# Binder substitutions against a Corallincola monooxygenase

The target is a monooxygenase from Corallincola, or possibly one domain of it: MTDVILEIHFHSRGPWHQQLEDACRGLAEEIAQAPGLKWKIWTENRDTRLAGGIYLFANEADAEDFLLAHRKRLEALGVTEFESHLYEVNEQLSLITRAPL

The starting minibinder is: GRDRSNPDLFSYDVSNAKEGEPGWLTYAIVDTDEADESDVEDYINRLIAEEFGVSPDTLKMILYFTVHLQGDKVADNPEALKAFIREAARKLQ

The two are predicted to dock like this:
């Protein structure tokens, strides 16, 4: 099984920065327990109103299961233009650049 | 992180609420003829258990996102706010 990267981004009107932390602390604790998840980097760009995350999963099936549930959650919160991409990881090249695999 | 099973973690200080914070939105909901500060925590707990059917963390998340989506519209129409929160809660279940 090869590690996969799930990349998610969407248009959001907020919250941002500290308000995002306060709004989503509980969600972050829940995501930390997601099956197959190794880590998530939360990303936000208030100037362009884009938010999202970069996730490392141990396998594609877990990433796909998470994606389906998470998209529904975010759409229920009013985000739009939801986009996602799944990638295989080139392990050899990534390790040369010190990726935390 | 705080223990999310503890109801005391969900209390708000509505007297310091600012636009863009969940306390401001909660204050808009709670602003009834009879509410005072000592009743706010009990009212919020009732909202969670009876009205919306979601955990305190989920309600907090909904409130933060709702404020940014509909903040100015919410101030003038509490029933529309409640409807939006109820629908978001339904979808998150």
């Amino acid at each position: 099984m090869t590690d996969v990267i799930l990349e998610i981004h969407f248009h959001s009107r907020g919250p941002w920065h500290q308000q995002l932390e306060d709004a989503c602390r509980g969600l972050a604790e829940e995501i930390a327990q997601a099956p197959g998840l190794k880590w998530k980097i939360w990303t936000e760009n208030r100037d362009t109103r884009l938010a999202g995350g970069i996730y490392l999963f141990a396998n594609e099936a877990d990433a796909e299961d998470f994606l389906l549930a998470h998209r529904k959650r975010l759409e229920a919160l009013g985000v739009t233009e939801f986009e996602s991409h799944l990638y295989e990881v080139n392990e050899q090249l990534s390790l040369i650049t010190r990726a935390p695999l | 992180g705080r223990d999310r099973s503890n109801p005391d973690l969900f209390s708000y200080d509505v007297s310091n609420a600012k636009e863009g914070e969940p306390g401001w939105l909660t204050y808009a909901i709670v602003d009834t003829d009879e509410a005072d500060e000592s009743d706010v925590e009990d009212y919020i707990n009732r909202l969670i258990a009876e009205e919306f059917g979601v955990s305190p963390d989920t309600l907090k998340m909904i409130l933060y996102f709702t404020v940014h989506l509909q903040g100015d519209k919410v101030a003038d129409n509490p029933e529309a706010l409640k409807a939006f929160i109820r629908e978001a809660a339904r979808k998150l279940q």

Every structure and binding outcome here is a computed prediction, not a measurement.

## R4Q and D57S

In this binder, R4Q with D57S is predicted to reduce binding. In the starting design, D57 on the binder's first helix rests against target G26, while loop residue R4 has no steady contact. The candidate cannot be placed confidently on the target. A shorter serine may give up the G26 packing, but either substitution could be responsible. The starting design remains the current lead.

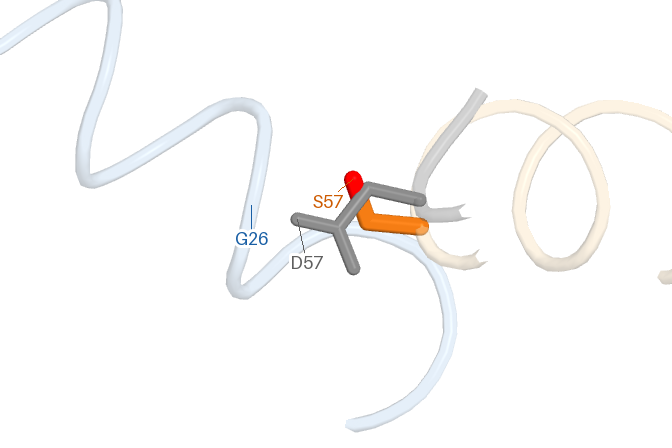
D57S is shown beside target G26, with the old side chain in gray, the new one in orange and the target in blue. Each close-up shows one of several predicted models, with close polar atoms joined by dashes; the text goes by what most predictions agree on, which may be fewer bonds.

## D31E and I48S

Relative to the current lead, D31E and I48S make the design a far better predicted binder. Neither strand position touches the target steadily, before or after. The pose shifts, however: the backbone of binder I29 gains a hydrogen bond to target Q19, and binder D33 gains a hydrogen bond to Q19 and a salt bridge with target R46. The effect is presumably indirect, perhaps through how the binder's strands settle. Both substitutions are carried forward.

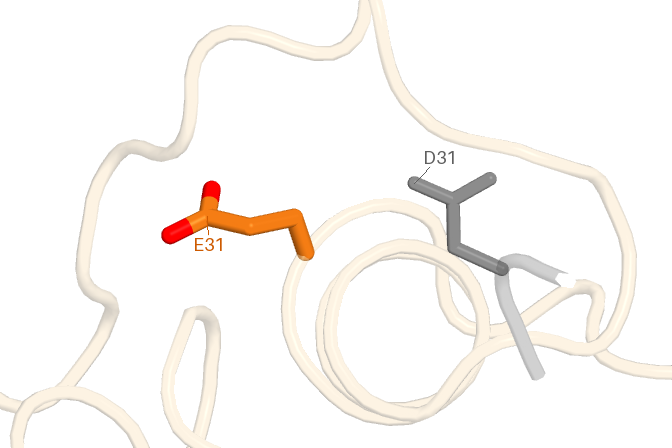
D31E is shown with the old binder laid onto the new pose and no target residue near enough to draw.

## D33N

D33N is computed to be roughly binding-neutral. Asparagine keeps the size of aspartate and its hydrogen bond to target Q19, but loses the charge and the salt bridge with target R46. That bridge therefore seems to contribute little, as is common for charge pairs exposed to water. The current lead keeps D33.

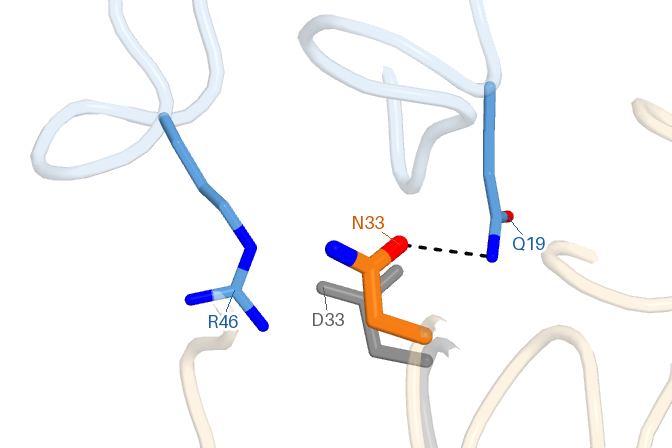
D33N is shown with target Q19 and R46.

## S15T and T66V

The S15T and T66V variant is expected to bind less strongly. Binder position 15 lies on the first strand and position 66 on the first helix, and neither has a steady target contact in either form. Elsewhere, binder I29 and D33 lose their hydrogen bonds to target Q19, and the bridge to target R46 goes too. The pair may disturb the binder's own packing, and the candidate is set aside.

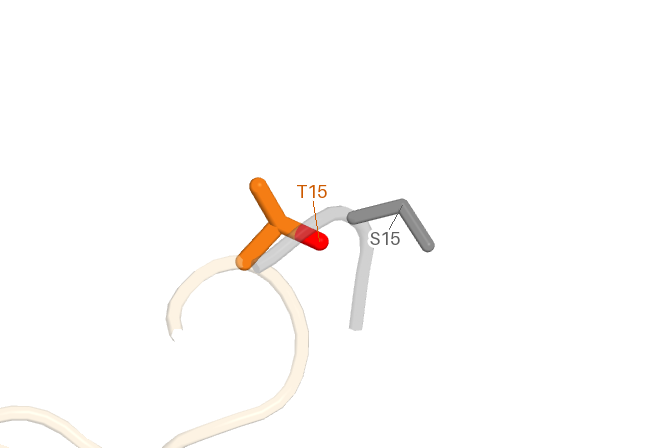
S15T is shown with the old binder superposed on the new pose and no target residue within drawing range.

## E34L and A83E

When E34L and A83E are applied, modelled binding weakens. Binder E34 sits in a loop and A83 on the second helix, and neither they nor their replacements engage the target steadily. The contacts do not explain this result, and the current lead stands.

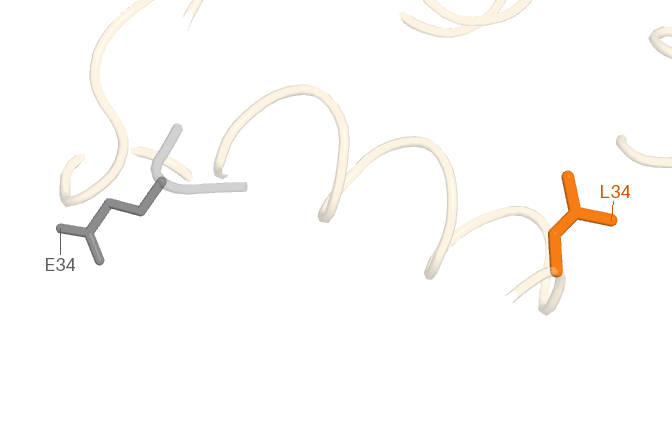
E34L is shown with the old binder laid onto the new pose and no target residue close by.

## N6E and I29Q

N6E with I29Q is predicted to impair binding severely. In the current lead, binder loop residue N6 hydrogen-bonds to target R49, and strand residue I29 bonds to target Q19 through its backbone. The candidate has no reliable pose. Glutamate could in principle pair with arginine, and glutamine retains the backbone groups, so the cause may be indirect, such as losing isoleucine's support of the strand. Neither substitution is kept.

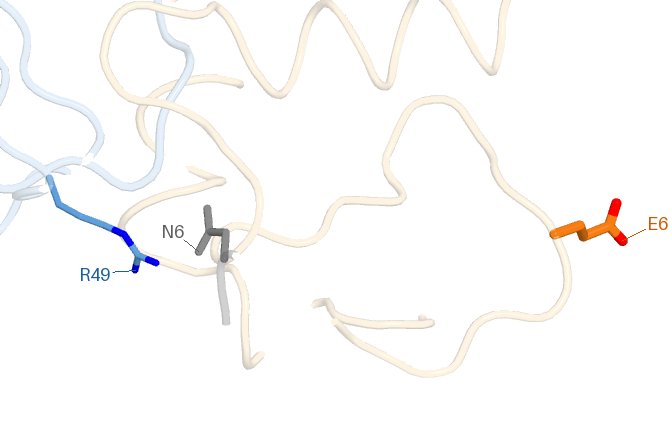
N6E is shown near target R49, with the variant laid onto the earlier design's pose.

## E37K and K60D

In this binder, E37K with K60D sharply reduces predicted binding. Binder loop residue E37 forms a salt bridge with target R25 while lying against the like-charged target D22. K60, on the binder's first helix, hydrogen-bonds to the backbone of D22 and sits near the like-charged R25.

Reversing both charges leaves no dependable placement. It might relieve the repulsions, but it also removes the side chains behind both favorable interactions, which may matter more. The current lead is unchanged.

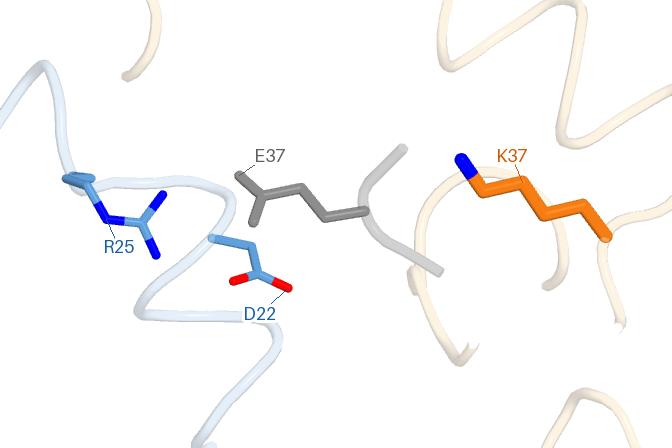
E37K is shown with target D22 and R25, the variant superposed on the earlier design's pose.

## I29L and Y64K

Relative to the current lead, I29L and Y64K make a far poorer predicted binder. Y64, on the binder's first helix, spreads across target P15, Q19, D22 and A23, while binder I29 supplies its backbone bond to Q19. The candidate's position on the target is uncertain. A flexible, charged lysine is probably a poor substitute for a broad ring, although leucine's weaker preference for strands may also count. Both are dropped.

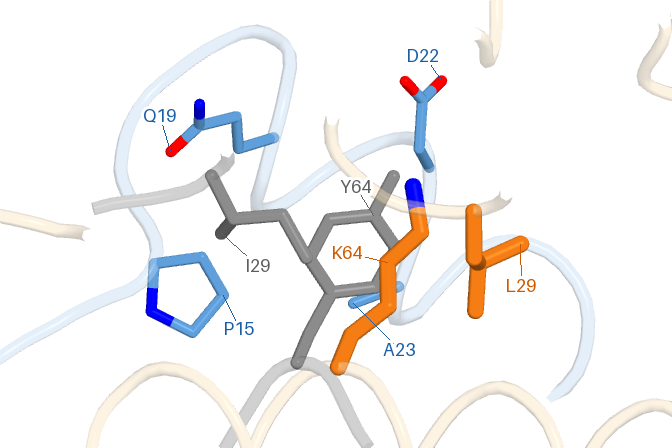
Y64K and I29L are shown with target P15, Q19, D22 and A23.

## I29T and D33E

I29T with D33E is a large loss for computed binding. Both original binder residues hydrogen-bond to target Q19, D33 also pairs with target R46, and no convincing complex emerges once they change. Since D33N is tolerated and glutamate keeps the charge, the likelier causes are extra length at position 33 or a smaller, more polar side chain at 29. The current lead stays.

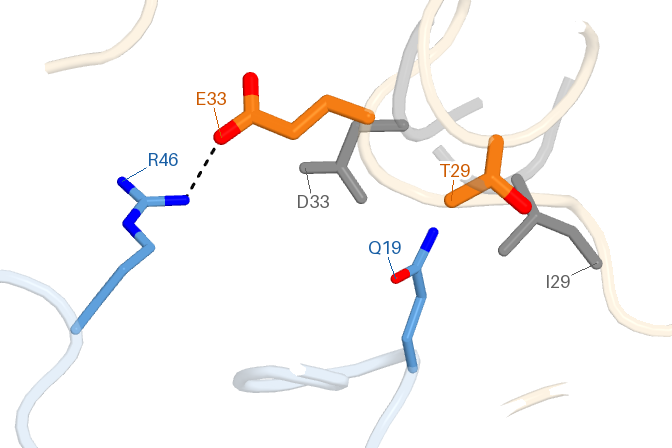
D33E and I29T are shown with target Q19 and R46.

## K60H and Y64E

The K60H and Y64E variant is expected to bind much less strongly. It replaces the binder lysine that reaches the backbone of target D22 and the ring that covers target P15, Q19, D22 and A23, and it yields no trustworthy pose. Glutamate offers less packing surface and could be repelled by D22, while histidine may be too short for the backbone bond. Neither is carried forward.

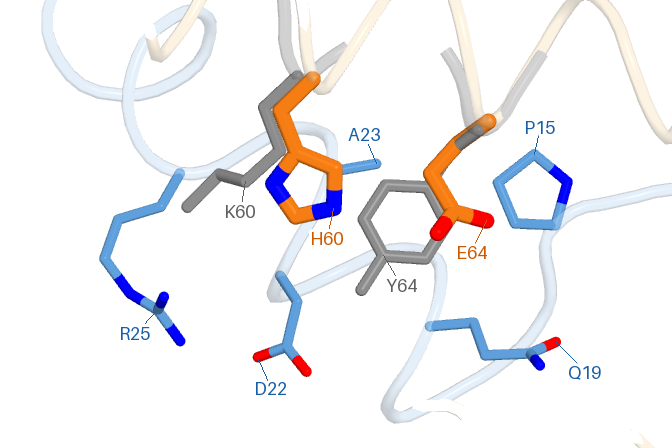
Y64E and K60H are shown with target P15, Q19, D22, A23 and R25.

## I62W and F65V

When I62W and F65V are applied, the predicted hold on the target weakens greatly. On the binder's first helix, F65 nestles against target P15, C24 and L77, whereas I62 only grazes L77. The candidate cannot be placed with confidence. Valine may underfill this nonpolar patch, and tryptophan may crowd its edge. The current lead keeps I62 and F65.

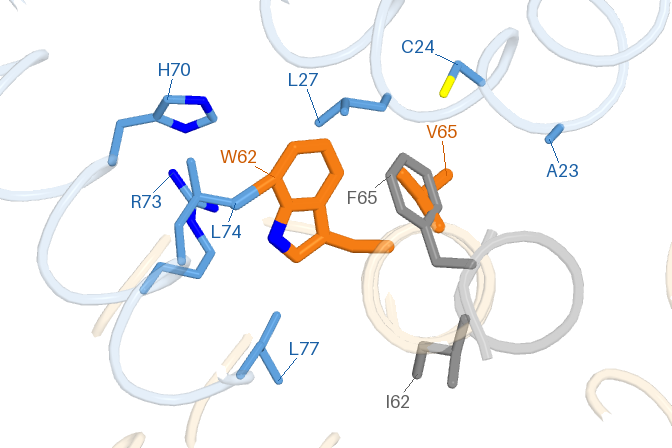
F65V and I62W are shown with target residues including C24, L27, R73 and L77.

## M61R

M61R is predicted to impair binding severely. M61, on the binder's first helix, fits among target A23, C24, L27 and L77, and with arginine there the pose becomes unreliable. This substitution stands alone, so the loss belongs to it. The likely reason is that a bulky charged group must shed water to enter a hydrophobic site that suits methionine. M61 stays.

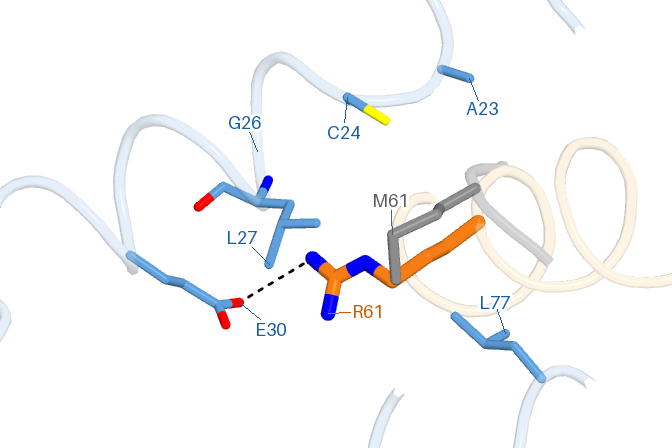
M61R is shown with target A23, C24, G26, L27, E30 and L77.

## D42V

In this binder, D42V boosts predicted binding. Neither residue at this strand position contacts the target steadily. Binder D13 now packs against target Q19, while the hydrogen bonds from binder I29 and D33 to Q19 and the bridge to target R46 disappear, so those links appear replaceable. Valine favors strands more than aspartate does and may stabilize or subtly reshape the binder. This candidate becomes the current lead.

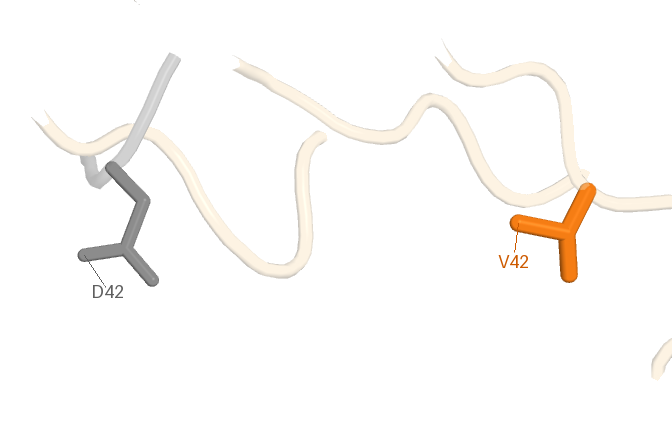
D42V is shown with the old binder laid onto the new pose and no target residue near enough to draw.

## A17Y and Y64M

Relative to the current lead, A17Y and Y64M make a poorer predicted binder. Binder loop position 17 has no steady contact either way. Binder M64 still reaches target Q19 and A23 but gives up the tyrosine's contacts with P15 and D22.

Elsewhere, binder D13 leaves target Q19, binder D8 gains a salt bridge with target R13, and binder M61 gains packing against target A23. The narrower coverage at position 64 plausibly outweighs those gains, though A17Y may contribute. Neither substitution is kept.

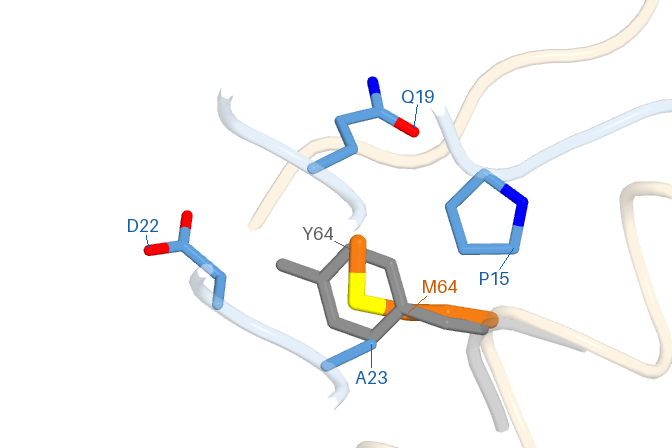
Y64M is shown with target P15, Q19, D22 and A23.

## S15T and F65Y

S15T with F65Y is a gain for modelled binding. Binder Y65 keeps the phenylalanine's contacts with target P15, C24 and L77 and extends to G14, while binder position 15 still has no steady contact. Binder D57 also settles against target G26, and binder K60 approaches the like-charged target R25. A preserved ring with slightly longer reach is the more direct explanation, but neither substitution is tested alone. Both enter the current lead.

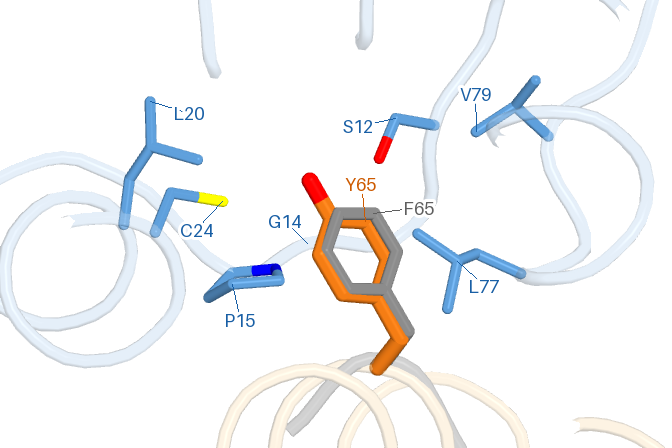
F65Y is shown with target residues including G14, P15, C24 and L77.

## Y65F and H68G

The Y65F and H68G variant is expected to bind far less strongly. Binder F65 no longer reaches target G14. On the same helix, G68 trades the histidine's packing against target G14 and P15 for a backbone-to-backbone hydrogen bond with target R13. The pose shifts: binder D8 pairs with target R49 and binder L69 meets target G78, but binder D57, K60 and M61 move away from target G26, R25 and C24, respectively.

Because earlier leads tolerate F65, suspicion falls on the glycine, which removes a packing side chain and may loosen the helix, although it is not tested alone. The current lead stands.

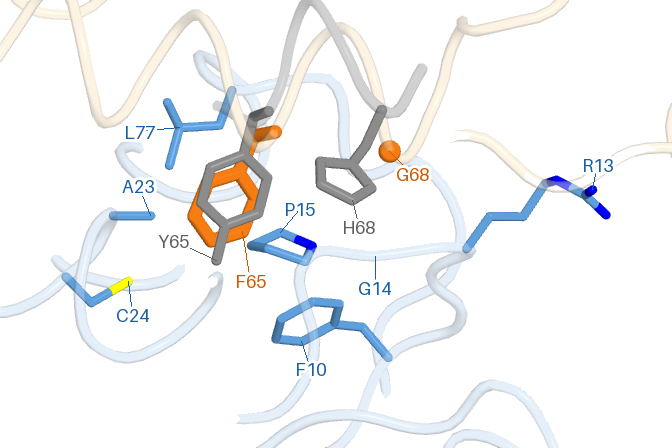
Y65F and H68G are shown with target residues including R13, G14, P15, C24 and L77.

## The design with S15T, D31E, D42V, I48S and F65Y

The best design overall carries these five substitutions, has a confidently modelled interface and is predicted to bind far better than the start.

Its sequence is: GRDRSNPDLFSYDVTNAKEGEPGWLTYAIVETDEADESDVEVYINRLSAEEFGVSPDTLKMILYYTVHLQGDKVADNPEALKAFIREAARKLQ

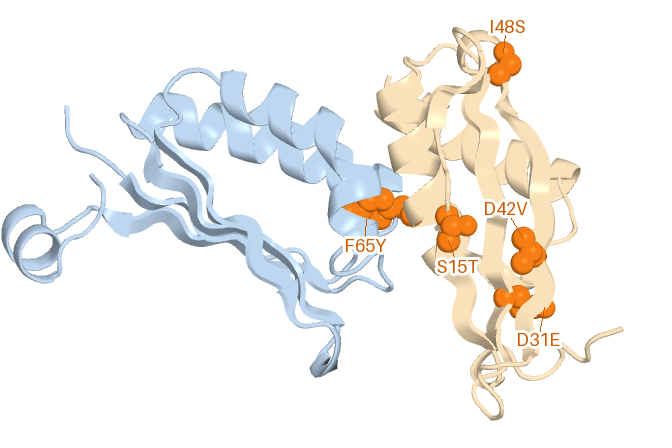
The whole final complex is shown with the target in pale blue, the binder in pale orange and the side chains that differ from the start as orange spheres.

## What the predictions favor

The predictions favor an interface carried by the binder's first helix. Position 61 suits a nonpolar side chain such as methionine against target C24, L27 and L77. Position 64 suits a broad ring across target P15, Q19, D22 and A23. Position 65 suits another aromatic, apparently tyrosine, against target G14, P15, C24 and L77, with binder H68 also covering G14 and P15. Only position 61 among these is tested alone, so the other preferences are inferred from paired substitutions.

Around that core, binder D57, K60 and L69 meet target G26, D22 and R13, respectively, and binder K91 and L92 cover the patch at target R73 and A76. Binder D13 packs against target Q19 and binder V14 bonds to it through the backbone, although Q19 accepts different partners in different leads. Strand positions without steady contacts matter too, with valine favored at binder position 42 and E31 with S48 favored as a pair.

The predictions argue against arginine at binder position 61 and, less directly, against losing the rings at 64 and 65, placing glycine at 68, replacing I29 or reversing the charges at 37 and 60 together. They favor preserving the helix's nonpolar and aromatic packing over gaining peripheral salt bridges.